Researcher: The target is a bacterial protein annotated as glutamyl-tRNA amidotransferase, and the site is a largely helical surface rich in charged and polar side chains.

The target sequence is: MSLKQQLTDAMKEAMKAKASERLSTIRLIRSAIKNREIDTREELDDQEVIAILGTLVKQRKESAQVYRDNQRLDLAEKEEAELLILQEFLPEPLSDEELVALIDEIIGELGATSMRDMGPVMKSVGERAQGRADGKKASGLVKARLAG

The starting minibinder is: SEEDEEEEKEDADYRRYLIAAFNDPDESPFEKERAKIYLKYLGKKYPNNKALKEVVKKIEEEEAQ

Structure prediction before any mutation:
């Protein structure tokens, strides 16, 4: 069963359960998929849907911090609840050890030695982690290894 | 930079979603407030984005009333 079908089924179940927050989160995902399909004029496969979910997770972490910075804990908590819902559709995150190992492997493969290599390294991390890596954590780890 | 351009493209779907929520007359006050705060943040993050400039101006006009 595709992720797109899983999301459609989850939306129907959220409607039946009157789970308004869960429904709102699923609508956000489906809107992002629809916009991408309009832009590309092709249906997304599961890996492309996972990439969208990873972007939405990153955005929720960022927005939760923005709401906290604005003294709006109620909004931040709503974002964090949506984050948990998004994560239900993603594969299990890489452990810290797994993420470090992936980063070291990519750095070795690319021959990365300095901060000018940050972009290519982060691109490869994103492609290979397939939604399993926290981008901010990964960025910090890569910076620590490339800073010279 | 190339990283900044990629991040702006990634944020584009969310920007459009938030703008739609802000402009929806049937959207709840809670969801509109959530959209307004983050759209203002995005306007600062992407100061040259025309859609963000336009919606932030509208938000600020609304708040001045």
């Amino acid at each position: 069963m595709s992720l797109k079908q899983q999301l459609t089924d989850a939306m129907k179940e959220a409607m039946k359960a009157k789970a308004s927050e869960r429904l709102s989160t699923i609508r956000l995902i489906r809107s992002a998929i629809k916009n991408r399909e309009i832009d590309t004029r092709e249906e997304l496969d599961d890996q492309e849907v996972i990439a969208i979910l990873g972007t939405l997770v990153k955005q929720r972490k960022e927005s939760a911090q923005v709401y906290r910075d604005n003294q709006r804990l109620d909004l931040a908590e709503k974002e964090e609840a949506e984050l948990l819902i998004l994560q239900e559709f993603l594969p299990e995150p890489l452990s810290d050890e797994e993420l470090v190992a992936l980063i070291d492997e990519i750095i070795g493969e690319l021959g990365a030695t300095s901060m000018r290599d940050m972009g290519p390294v982060m691109k490869s991390v994103g492609e290979r982690a397939q939604g399993r890596a926290d981008g901010k954590k990964a960025s910090g780890l890569v910076k620590a290894r490339l800073a010279g | 930079s190339e990283e900044d351009e990629e991040e702006e493209k990634e944020d584009a779907d969310y920007r459009r979603y938030l703008i739609a929520a802000f402009n929806d007359p049937d959207e709840s006050p809670f969801e509109k407030e959530r959209a307004k705060i983050y759209l203002k943040y995005l306007g600062k993050k992407y100061p040259n984005n025309k859609a963000l400039k336009e919606v932030v101006k509208k938000i600020e006009e609304e708040e001045a009333q």

How do they meet?

Modeller: The binder's first helix lies near target R36, T55 and Q59, and its second runs along target E62, V66, Y67 and L75. Every structure and binding effect here is computed, not measured.

Researcher: For the binder's E10I variant, which way does predicted binding move?

Modeller: Upward: it improves. In the first helix, E10 lies against target T55 and forms a salt bridge with K58. Isoleucine gives up that bridge but touches target L56 and Q59 as well as T55, and new contacts appear elsewhere, including a hydrogen bond from binder Y14 to target E79. Nonpolar packing seems to be worth more here than the charge pair. E10I is carried forward.

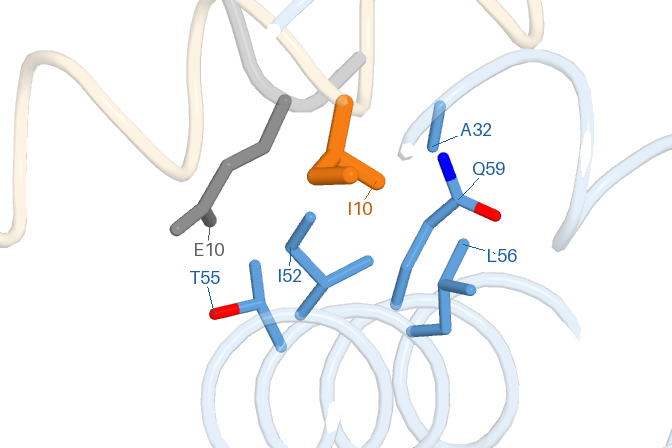
E10I near target T55, L56 and Q59, with the old side chain gray, the new one orange and target residues blue. The close-ups each come from a single predicted structure, whose polar contacts are dashed; the text counts only contacts that most of the models share.

Researcher: Should I expect Y14W/Y38L to leave binding intact, or change it?

Modeller: Expect a large change for the worse. In the first helix, tryptophan shifts toward target E62 and S63, losing Y14's contact with R60 and its hydrogen bond to E79. In the second, leucine still meets target S63, V66 and Y67, though with no aromatic ring. Either substitution could be responsible, and neither is kept.

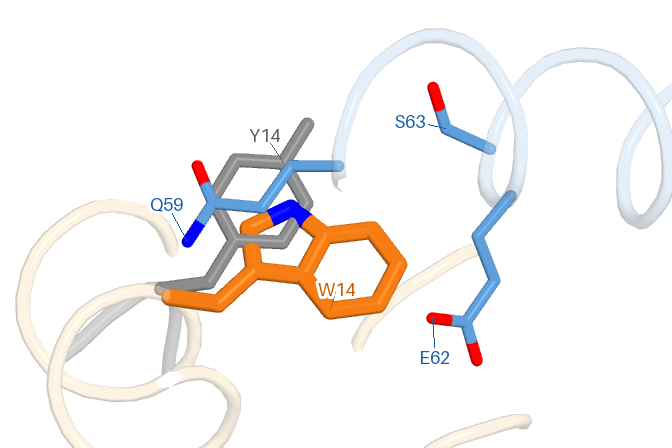
Y14W beside target Q59, E62 and S63.

Researcher: Hypothetically, would D11N make the best design so far worse or better?

Modeller: Better, by prediction. D11, in the first helix, places a negative charge near target E62. Asparagine is similar in size but neutral, and it hydrogen bonds to target Q59. Binder Y38 also gains a hydrogen bond to target E62, while I10 trades its Q59 contacts for target I52. Relief of charge repulsion is a plausible cause, and D11N joins E10I.

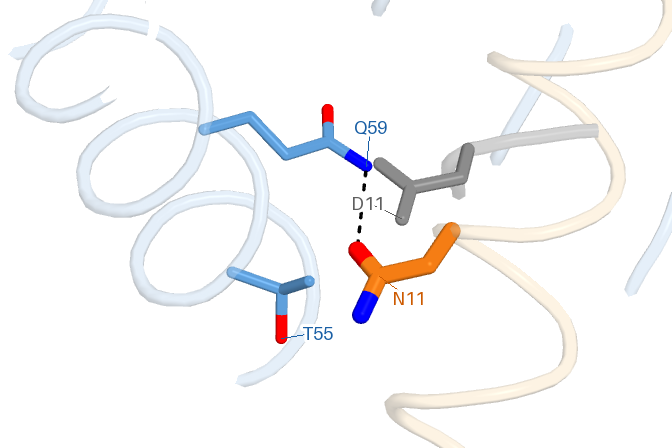
D11N with target T55 and Q59.

Researcher: With E33L, does the binder become less sticky toward the target?

Modeller: No, it is predicted to be about equally sticky. This second-helix position loses its salt bridge to target R72, and the leucine settles against target L75. The hydrophobic contact may make up for the lost charge pair. E33 stays.

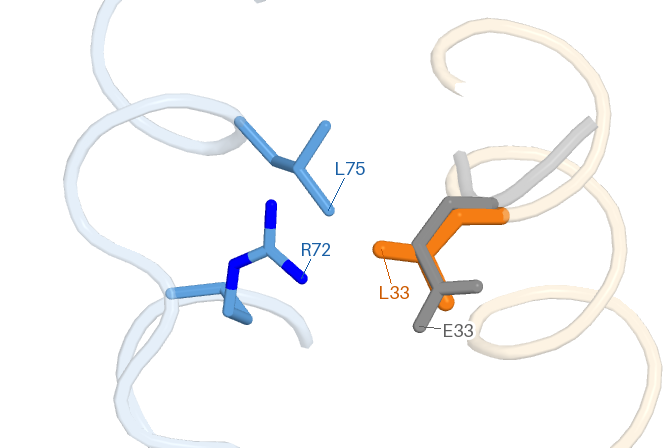
E33L near target R72 and L75.

Researcher: What direction does the prediction take for E6R/I37F?

Modeller: Steeply downward. Early in the first helix, E6 forms a salt bridge with target R36, whereas arginine lies against target A51. In the second helix, phenylalanine keeps I37's contacts with target Y67 and N70 and reaches R72 and L75, but binder Y38 and Y41 lose contacts with target E62. The larger ring may unsettle that helix, though its effect cannot be separated from the lost bridge. Both are dropped.

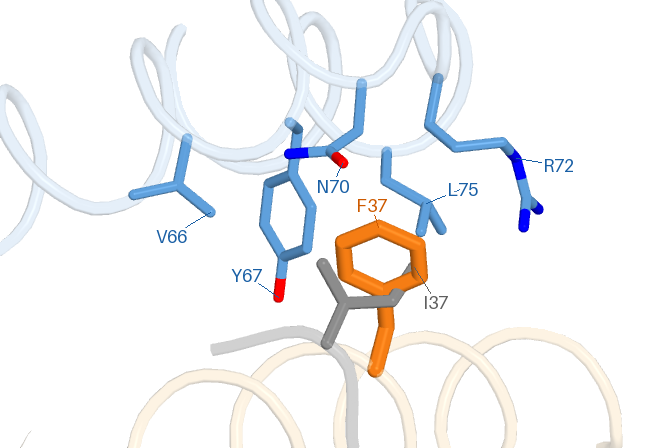
I37F among target Y67, N70, R72 and L75.

Researcher: Would the reversal I10E leave binding as it is?

Modeller: No, modelled binding changes for the worse. Glutamate still touches target I52 and T55, and its backbone bonds to Q59, but the original K58 bridge does not return. Binder E7 also loses its contact with target T55. An unpaired charge probably suits this spot less well than a hydrocarbon side chain, so I10 remains.

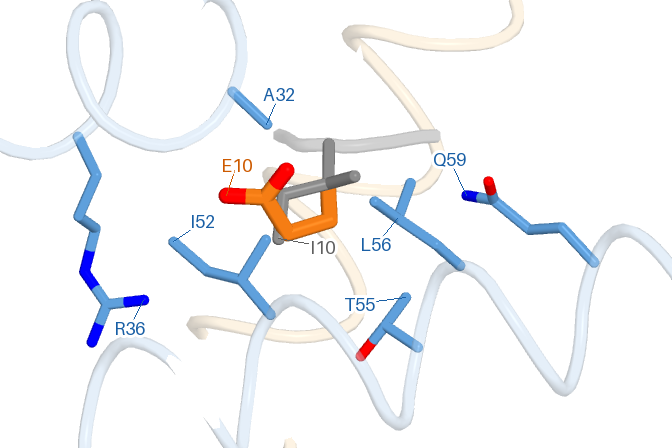
I10E near target I52, T55 and Q59.

Researcher: Would Y41A make this a worse binder or a better one?

Modeller: Worse, in the model. Y41, in the second helix, rests against target E62 and V66 and hydrogen bonds to E62. Alanine reaches only V66. The loss could reflect the missing ring, the missing hydroxyl or both, and tyrosine is retained.

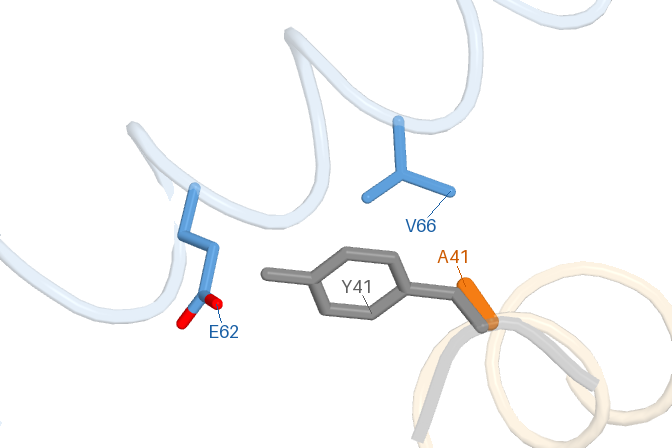
Y41A opposite target E62 and V66.

Researcher: Is the R34E variant less sticky?

Modeller: Yes, it is expected to be less sticky. From the second helix, R34 forms salt bridges with target E79 and E82. Glutamate preserves the contacts with target Y67 and L75 and finds a bridge to K78, but it loses the original bridges and brings negative charge close to E79. This acidic patch appears to prefer a positive partner, so R34 stays.

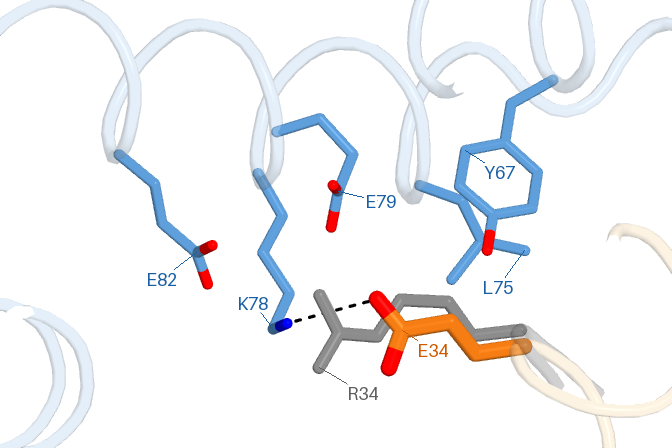
R34E near target K78, E79 and E82.

Researcher: For Y41F, is there any predicted shift in binding?

Modeller: Essentially none. Phenylalanine lacks the hydroxyl that bonds to target E62, yet its ring still covers E62 and V66. Taken with the alanine result, this suggests that the ring's packing matters more than the hydrogen bond. With nothing gained, the design keeps Y41.

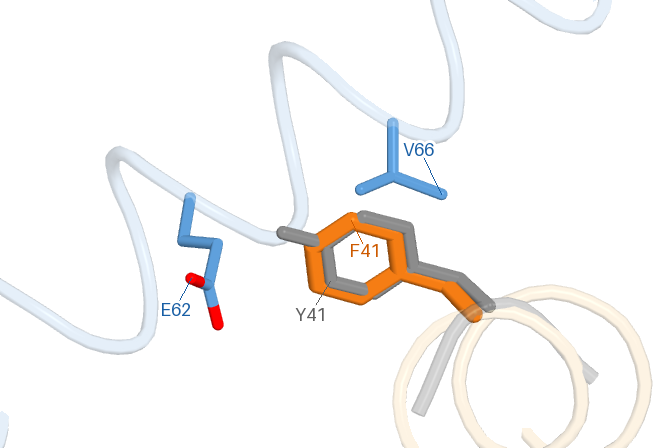
Y41F against target E62 and V66.

Researcher: Should I expect binding to stay intact with I10V/I37V?

Modeller: Expect it to weaken. Each valine is a carbon smaller than the isoleucine it replaces. V10 keeps target T55 and gains a backbone bond to Q59, but no longer reaches I52. V37 keeps target Y67 and N70 and adds L75. Poorer filling at position 10 is a reasonable guess, but neither substitution is tested alone. Both isoleucines stay.

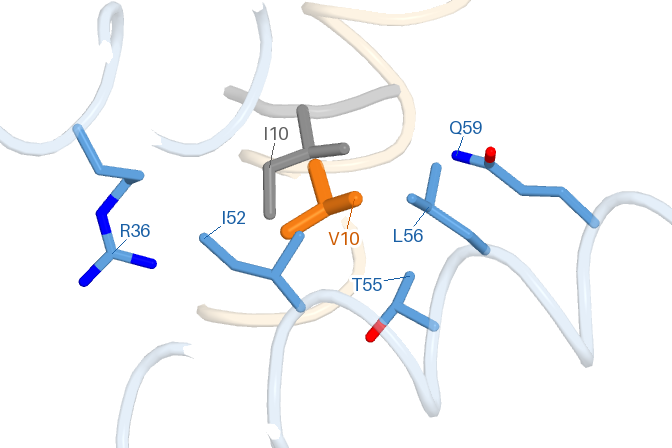
I10V near target I52, T55 and Q59.

Researcher: Hypothetically, is F30Y worse or better?

Modeller: Neither, as far as the prediction goes. Both rings lie against target L75 and K78 from the binder's second helix. The added hydroxyl finds no hydrogen-bond partner on the target, which may be why it matters so little. F30 is retained.

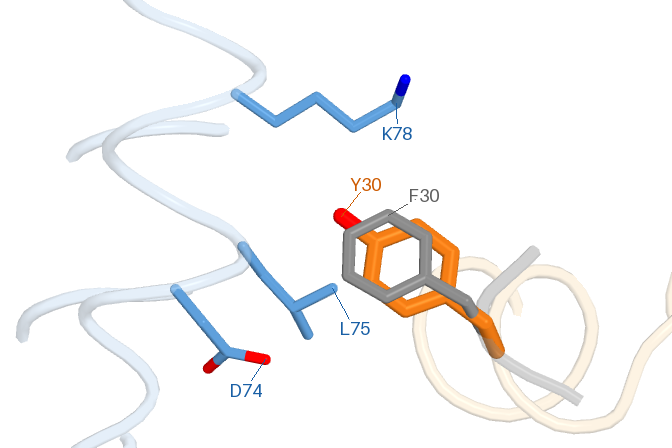
F30Y beside target D74, L75 and K78.

Researcher: Does E33K make the binder less sticky?

Modeller: Yes, far less sticky by prediction. Lysine still touches target R72, but the salt bridge gives way to neighbouring positive charges. Since leucine is tolerated here, the harm probably comes from repulsion more than from simply losing the bridge. E33K is discarded.

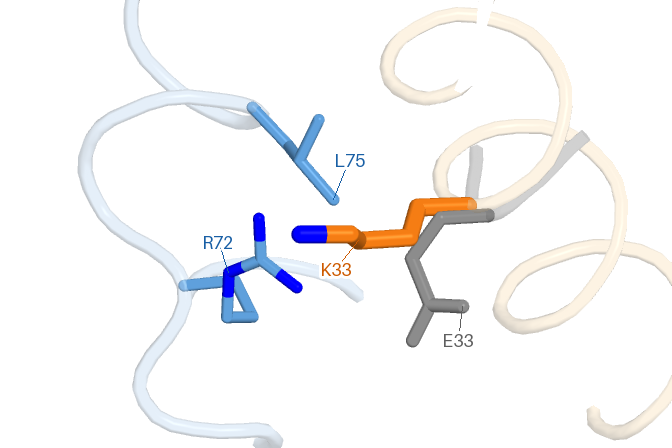
E33K next to target R72 and L75.

Researcher: Which way does computed binding go with I10Y/E33Q?

Modeller: Downward, by a large margin. Tyrosine meets target T55 and L56 but loses I52, and binder E7 and D13 lose their contacts with target T55 and N35. Glutamine only grazes target R72 and L75, offering neither glutamate's bridge nor leucine's packing. The ring may be too bulky for position 10, but either substitution could contribute, and neither is carried forward.

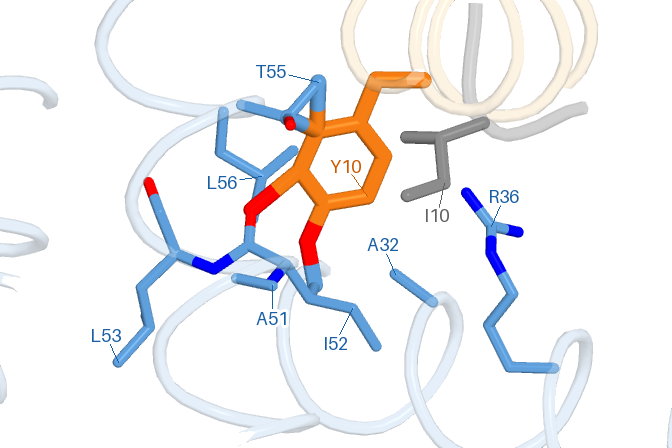
I10Y among target I52, T55 and L56.

Researcher: Would Y14H/F30Q preserve binding, or change it?

Modeller: It should leave binding roughly intact. Histidine keeps Y14's contact with target Q59 but loses R60, while glutamine gives up F30's contacts with target L75 and K78 and finds no lasting partner. The contacts don't explain why these losses cost so little, though the result suggests that neither original ring is essential. The best design so far is unchanged.

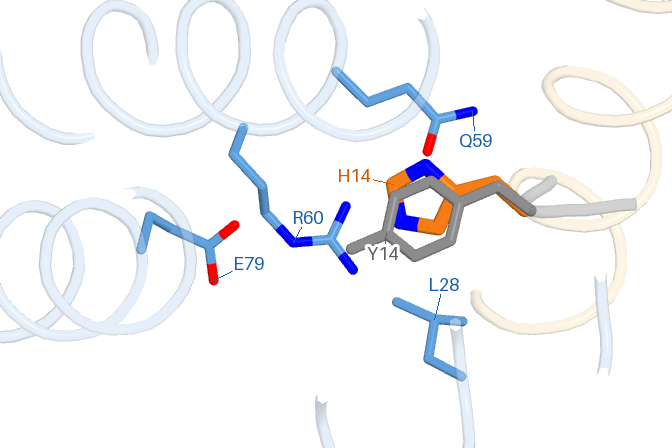
Y14H near target Q59, R60 and E79.

Researcher: Would E6K/Y14R make the binder worse or better?

Modeller: Better, according to the prediction. Y14 rests against target Q59 and R60. Arginine keeps those contacts and adds hydrogen bonds to S63 and the backbone of Q59, plus a salt bridge to E79. K6 replaces E6's bridge to target R36 with packing and a backbone hydrogen bond. Both new residues sit near a target arginine, so their added contacts presumably outweigh some repulsion. R14's network is an appealing explanation, but the gain belongs to the pair, and both are carried forward.

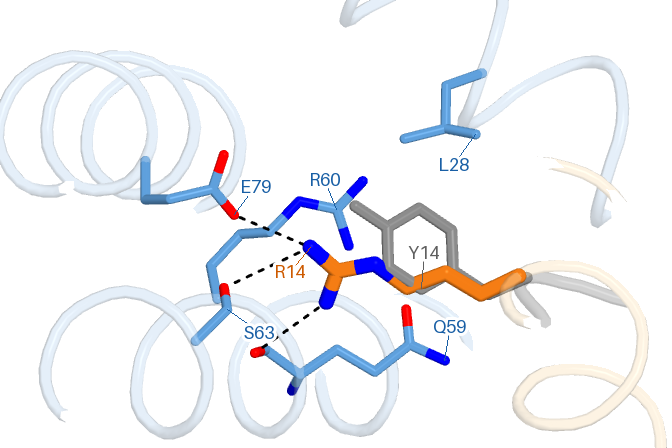
Y14R among target Q59, R60, S63 and E79.

Researcher: With R14I/F30R, does stickiness fall?

Modeller: Yes, predicted stickiness falls sharply. Isoleucine touches only target Q59 and cannot supply R14's side-chain hydrogen bonds or its bridge to E79. R30 keeps target L75 but loses F30's contacts with D74 and K78. Losing the polar network at position 14 may well matter, although the new charge at 30 could also hurt. R14 and F30 remain.

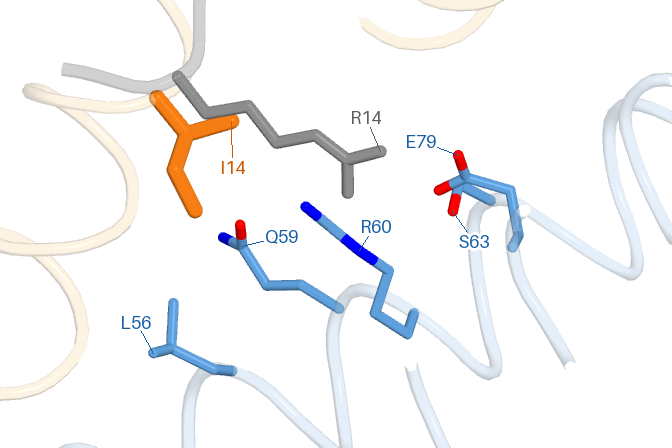
R14I near target Q59, S63 and E79.

Researcher: For K50P, what is the direction of any change?

Modeller: No clear change is predicted. Position 50 is in the binder's third helix, and neither lysine nor proline makes sustained contact with the target. Proline can disrupt a helix, but no cost to modelled binding is apparent here. K50 stays.

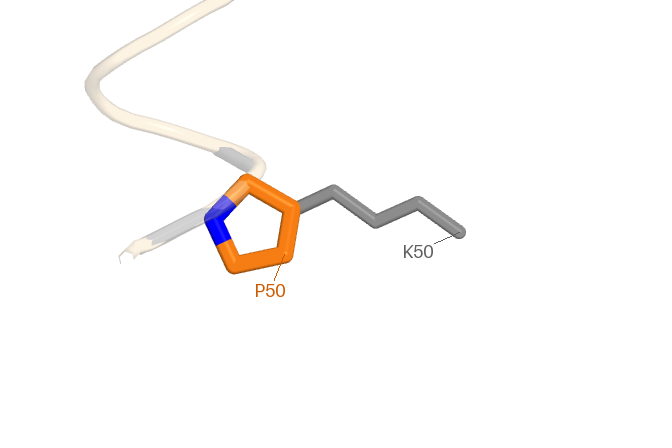
K50P, with no target residue close enough to draw.

Researcher: Should I expect E31Q to alter binding?

Modeller: No, expect it to stay about the same. E31, in the second helix, only brushes target K78, and glutamine has no consistent target contact. Neutralizing so peripheral a charge seems to matter little, and the substitution is not kept.

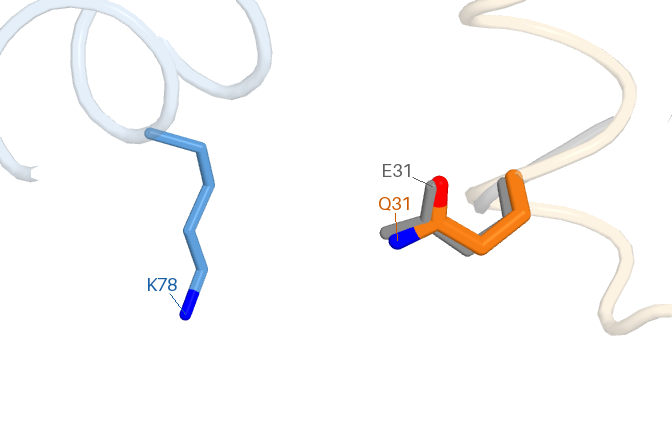
E31Q near target K78.

Researcher: Which design comes out best overall?

Modeller: The one carrying E6K/E10I/D11N/Y14R. It is predicted to bind far better than the starting design, with a confidently modelled interface.

Its sequence is: SEEDEKEEKINADRRRYLIAAFNDPDESPFEKERAKIYLKYLGKKYPNNKALKEVVKKIEEEEAQ

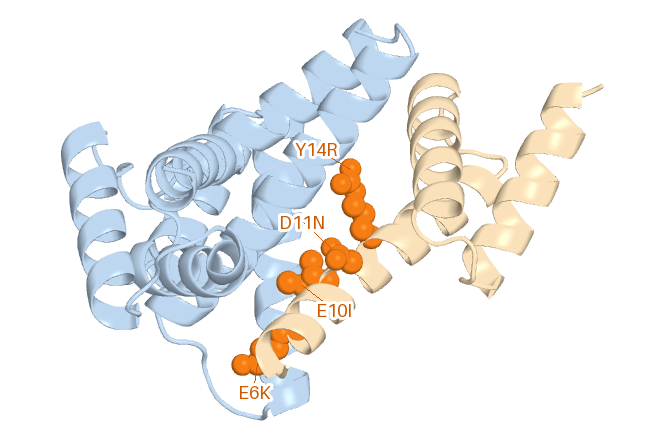
The final complex, with the target pale blue, the binder pale orange and the side chains changed by E6K/E10I/D11N/Y14R as orange spheres.

Researcher: What does this target want from a binder?

Modeller: On the first helix, the predictions favor a medium-sized hydrophobic side chain, isoleucine, at position 10 against target I52 and T55, and neutral asparagine at 11 bonding to target Q59. They also favor arginine at 14, reaching target Q59, S63 and E79, in combination with lysine at 6.

On the second helix, they favor a positive residue at 34 facing target E79 and E82, and an aromatic ring at 41 over target E62 and V66. Position 33 accepts glutamate for target R72 or leucine for L75. I37 and Y38 lie against target Y67 and are worth keeping, though their replacements appear only in paired variants. Positions 30, 31 and 50 look more forgiving.

The predictions argue against acidic residues at 10, 11 or 34, against cutting 41 down to alanine, and especially against lysine at 33, where it faces target R72.